A phenylalanine sat in the middle of the site, on a helix of the target, a bacterial PhnB-like domain-containing protein. Around it lay a leucine, a tryptophan and several alanines, with aspartates along the edge. Facing it was a helical minibinder of 81 residues. Every structure and every shift in binding here came from computation, not from experiment.

The target's sequence was: MSNATDPRIRTCLWMEKDGETAAQFYTSLIPGSAMQDQDRFKGGDTPAMVVNFHLGGTPYMILNGGPHFTLSPAASIMVLTDDQAETDRLWDALTADGGQESQCGWLIDPWGLSWQITPREVMQMNFSDDPEASERARQAMYQMKKLDIAVMRAAFEGKT

The binder started as: MTDKELAEKAYEILIDELSVAKTRRERIKPFAGMAELRRAGYKPNMEEILEEVLRRLRENGNDKPETVKFVKAMLGAVAAQ

That phenylalanine was target F25, and the binder covered it with I28 from helix 2 and with F70 and M74 from helix 4. Further out, binder R24, R39 and Q81 hydrogen-bonded to the target's backbone, while binder R25 and K69 paired with target D18 and D92. Each step began from the best design so far, the incumbent.

The first step, R39Y on helix 2, came out behind in the prediction. The arginine had hydrogen-bonded to the backbone of target S33 and rested against A34. Tyrosine probably could not reproduce that flexible reach, and the variant had no reliable placement on the target.

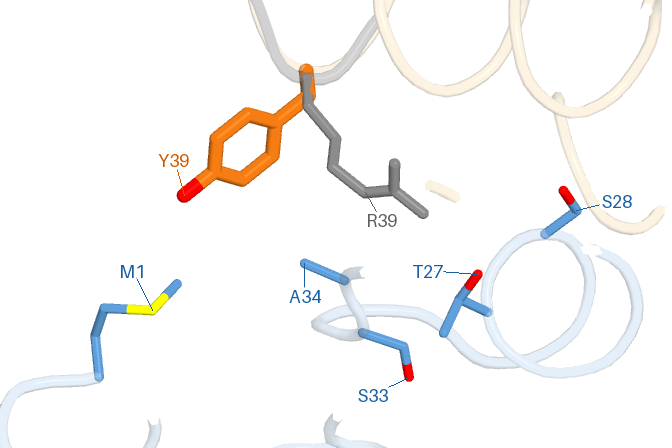
R39Y near target S33 and A34, with the old side chain gray, the new one orange and target residues blue. Dashes in these pictures mark polar contacts in a single prediction; the text follows the consensus of the predictions, so the two can differ.

Next came I28V with F70W, and computed binding went down sharply. Binder I28 had lain against target T21, Q24, F25 and W111, and binder F70 against target F25, A93 and A96. One side chain over F25 shrank while the other grew, so the blame could not be assigned.

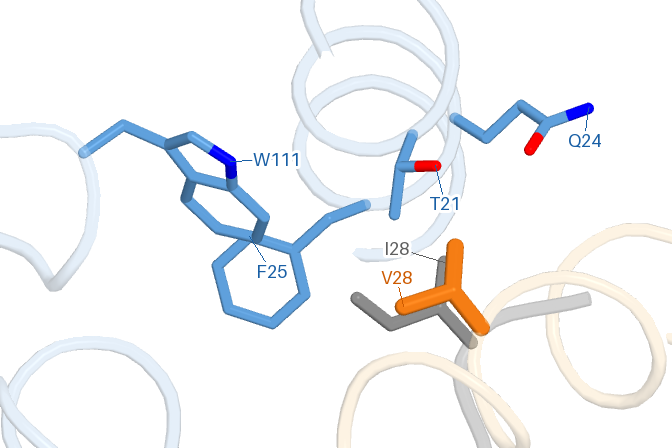
I28V with target T21, Q24, F25 and W111.

R27V, alone on helix 2, was predicted to be very harmful. This arginine had no lasting contact with the target, so contacts did not explain the loss. Perhaps its charge suited the acidic surface nearby, or the branched valine suited the helix poorly.

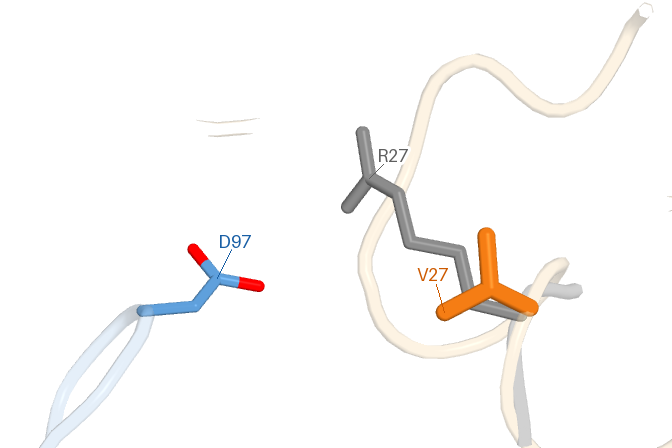
R27V with target D97.

The pair I28S and K29D was expected to reduce affinity greatly. Serine put a small polar group where isoleucine had covered target F25 and W111, and aspartate reversed the charge of a lysine that only grazed target Q24. Lost hydrophobic packing was a plausible cause, though not an isolated one.

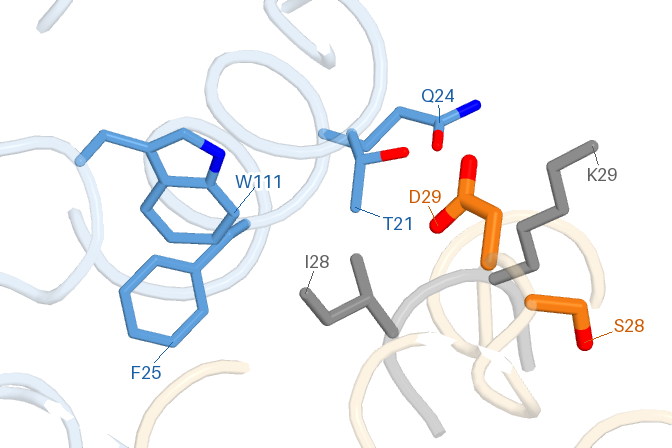
I28S and K29D, overlaid on the earlier pose, with target T21, Q24, F25 and W111.

On helix 4, F70W, A73W and A77F together came out far behind in the prediction. Binder A73 had fitted against target R89, D92 and A93, and binder A77 against target L29 and R89. Alanines let helices approach closely, and these larger rings probably had nowhere to go.

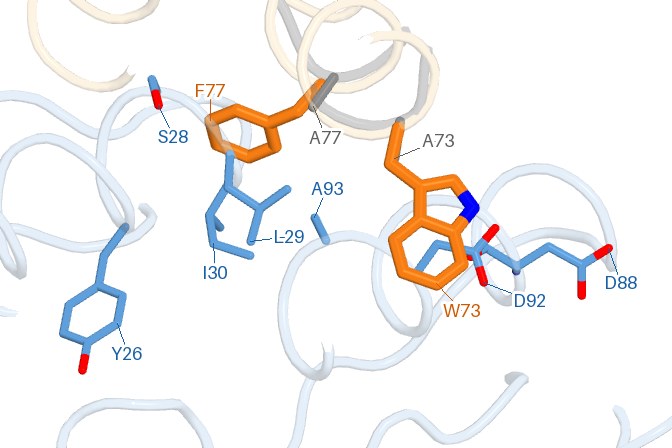
A73W and A77F, overlaid on the earlier pose, with target L29, D92 and A93.

V78I, on the same helix, was expected to enhance affinity, and it replaced the starting design as the incumbent. Valine and isoleucine both merely brushed target S28, leaving the gain unexplained by contacts. Isoleucine's greater comfort in a helix may have helped.

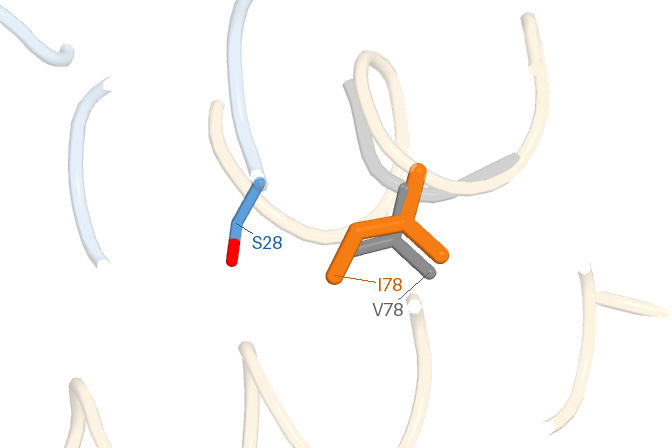
V78I with target S28.

With E17R, P30A and A80E, computed binding went up, and all three were kept. Binder positions 17 and 30 had no steady hold on the target before or after. The new E80 skimmed target R89, as the alanine had, and also P31. Elsewhere, binder R24 gained packing against target W111, and binder M74 against target L29. Removing a proline may have steadied helix 2, but the credit belonged to the group.

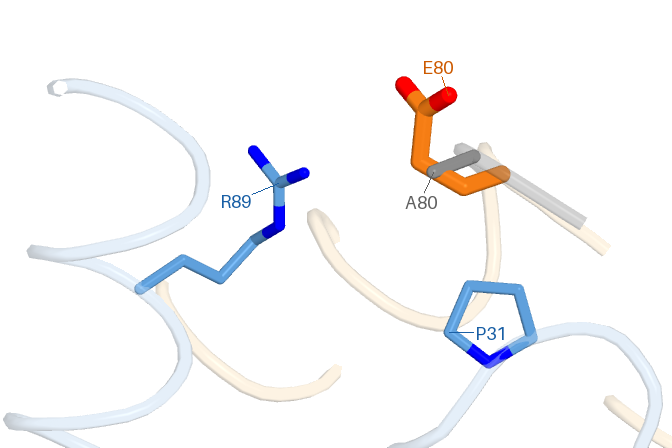
A80E with target P31 and R89.

K4E with E66R was predicted to be helpful and became the incumbent. Position 4, on helix 1, stayed out of the interface. E66 had made no steady contact, whereas R66 lay against target A96 and D97. Binder M74 also reached target A93, while binder R24 let go of target W111. Trading a negative charge for a positive one beside an aspartate plausibly contributed.

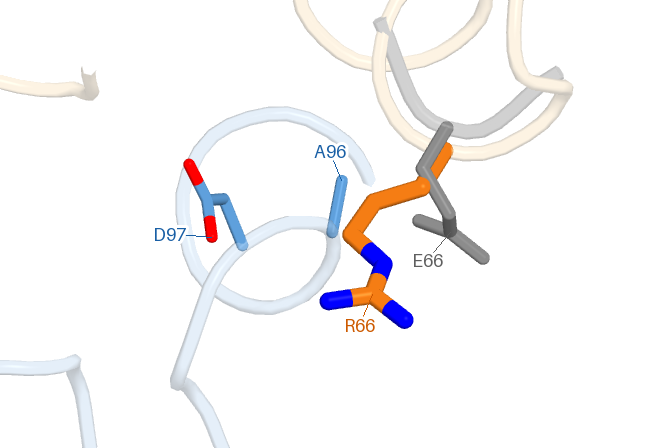
E66R with target A96 and D97.

The variant carrying R25S, A32L and R66K was expected to be a much weaker binder. It gave up the arginine paired with target D18, added bulk against target Q24, and shortened the side chain beside target A96 and D97. No convincing complex emerged to show which mattered.

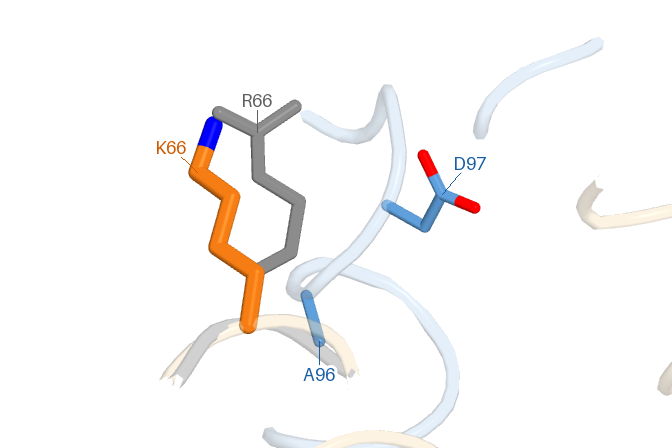
R66K, overlaid on the earlier pose, with target A96 and D97.

F70L, M74I and E80Q sent computed binding far down. Binder L70 still met target A93 and A96 but no longer F25. Binder I74 kept target F25 but lost the methionine's reach to S28, L29 and A93. Binder Q80 settled against target R89, while the salt bridge from binder R25 to target D18 disappeared. Thinner coverage of the hydrophobic centre seemed the likeliest cost.

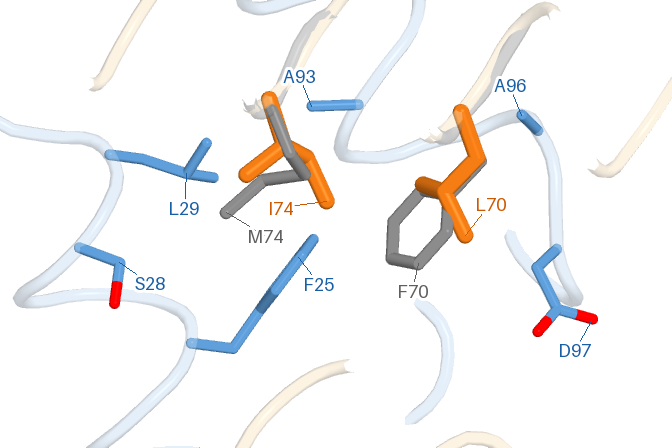
F70L and M74I with target F25, S28, L29, A93 and A96.

The step combining I28V, R66K and K69R came out ahead in the prediction and was carried forward. Binder V28 held target T21, Q24 and F25 but released W111, which binder R24 picked up. K66 kept only a light touch on target A96 and D97. R69 made a salt bridge to target D92, which the lysine had by then lost, and binder R27 gained one to target D97. Better charge pairing may have driven the gain. Valine was evidently tolerable here, which cast suspicion on F70W in the second step.

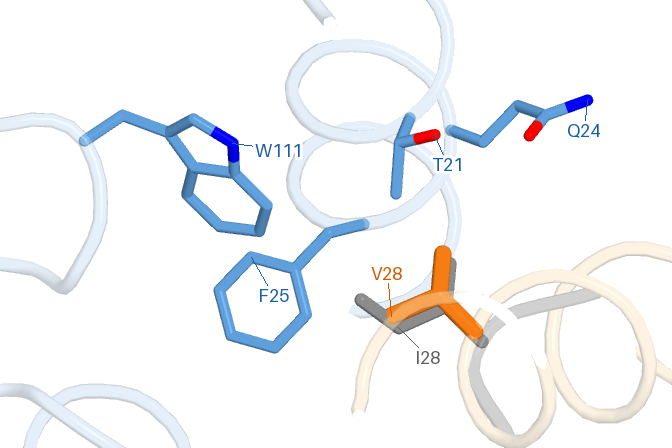
I28V beside target T21, Q24, F25 and W111.

V28A, by itself, was expected to reduce affinity severely. Alanine retained target T21 but fell short of Q24 and F25, and new contacts elsewhere did not compensate. Taken with the serine variant, this suggested that position 28 needed enough nonpolar bulk to reach the target's phenylalanine.

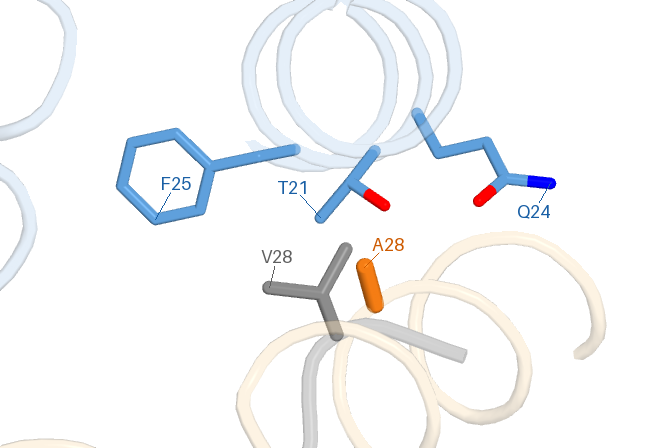
V28A with target T21, Q24 and F25.

M34K, A73V and G76A were together predicted to be very harmful. Binder M34 had no steady target contact and may have supported the binder's own fold. The other substitutions enlarged A73, snug against target R89, D92 and A93, and G76, which grazed R89. Crowding would fit both this result and the earlier A73W variant, though neither isolated it.

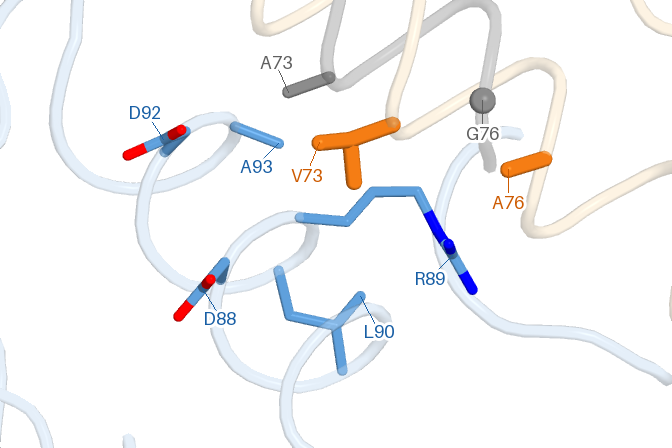
A73V and G76A, overlaid on the earlier pose, with target R89, D92 and A93.

After R24Q, R25L and F70L, computed binding fell steeply. Binder R24 had hydrogen-bonded to the backbone of target D97 and lain along P110 and W111. The step also removed the partner of target D18 and the ring over target F25, disturbing the rim and the centre at once.

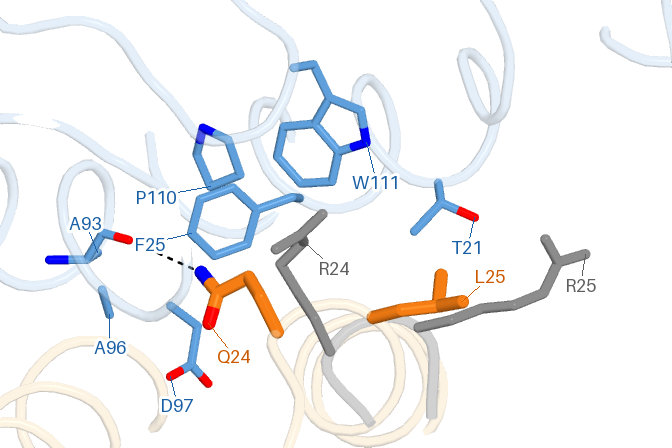
R24Q and R25L with target T21, D97, P110 and W111.

The single substitution F70E finished far behind in the prediction. Phenylalanine had spanned target F25, A93, A96 and D97. Glutamate would have buried a charge on a largely nonpolar patch next to an aspartate, which probably explained why no dependable bound arrangement was found.

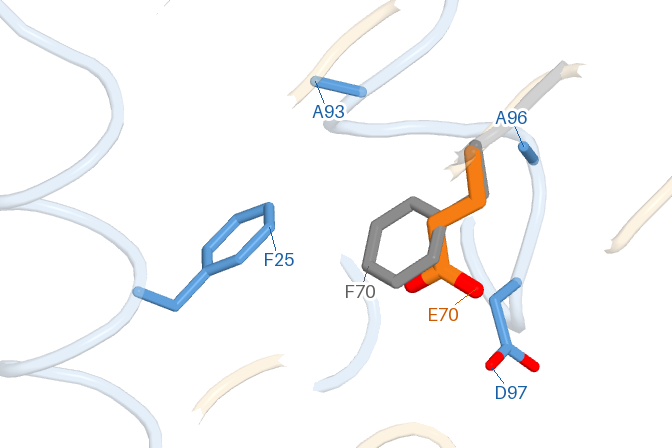
F70E, overlaid on the earlier pose, with target F25, A93, A96 and D97.

R24Q with K29M and G76K was expected to make a far weaker binder. Binder K29 and G76 had only brushed target Q24 and R89, respectively, whereas R24 had been closely engaged. Losing that arginine was one likely cause, and forcing a lysine into the glycine's space was another.

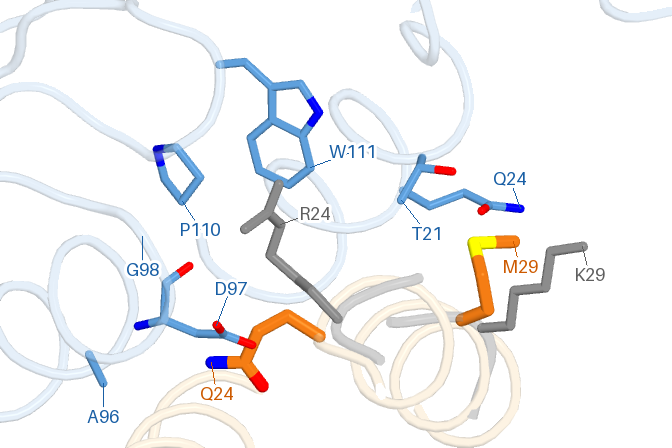
R24Q and K29M, overlaid on the earlier pose, with target Q24, D97, P110 and W111.

R24Y, on its own, was predicted to be highly harmful, and the incumbent stood. A ring might in principle pack against target P110 and W111, but this variant could not be placed with confidence. The position apparently called for arginine's combination of length, positive charge and hydrogen bonding to the backbone of target D97.

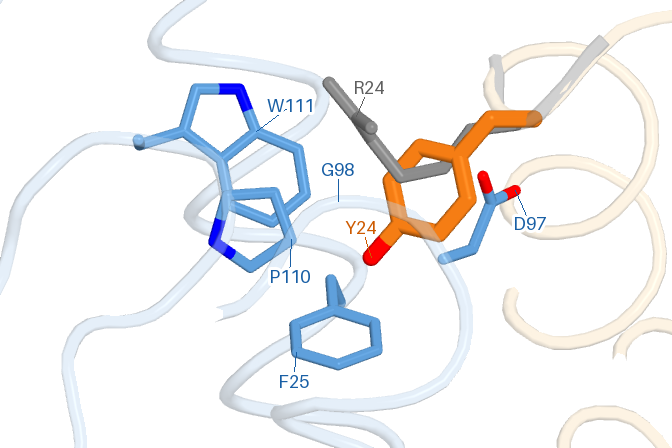
R24Y with target D97, P110 and W111.

The best design overall was therefore the one from the eleventh step, carrying K4E, E17R, I28V, P30A, E66K, K69R, V78I and A80E. It was expected to be a far stronger binder than the start, and its interface was modelled with confidence.

Its sequence was: MTDEELAEKAYEILIDRLSVAKTRRERVKAFAGMAELRRAGYKPNMEEILEEVLRRLRENGNDKPKTVRFVKAMLGAIAEQ

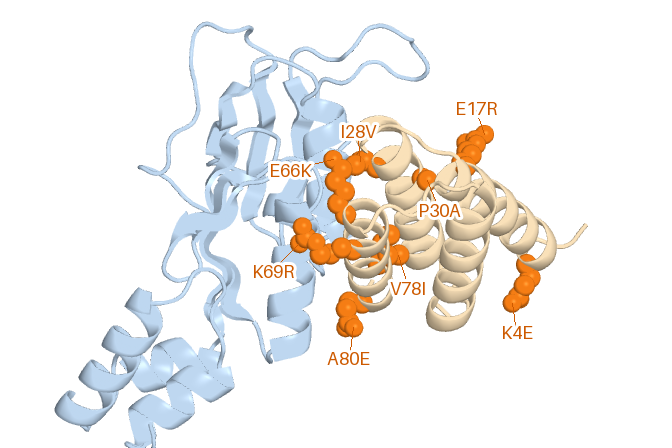
The final complex, with the target pale blue, the binder pale orange and side chains that differ from the start as orange spheres.

So what did this target want? The predictions favored a hydrophobic cover over target F25, made of phenylalanine at binder position 70, valine or isoleucine at 28, and methionine at 74. They also favored keeping small residues at binder positions 32, 73, 76 and 77, although those, like M74, were only changed alongside others.

Around that centre, they favored arginines on the binder: R24 and R39 for hydrogen bonds to the target's backbone, R27 near target D97, and, on less direct evidence, R25 and R69 opposite target D18 and D92. Isoleucine at 78 helped in the prediction, and a proline-free helix 2 may have too. The things to avoid were swapping those arginines for uncharged residues, shrinking position 28 below valine, charging or resizing F70, and adding bulk where helix 4 lay closest to the target.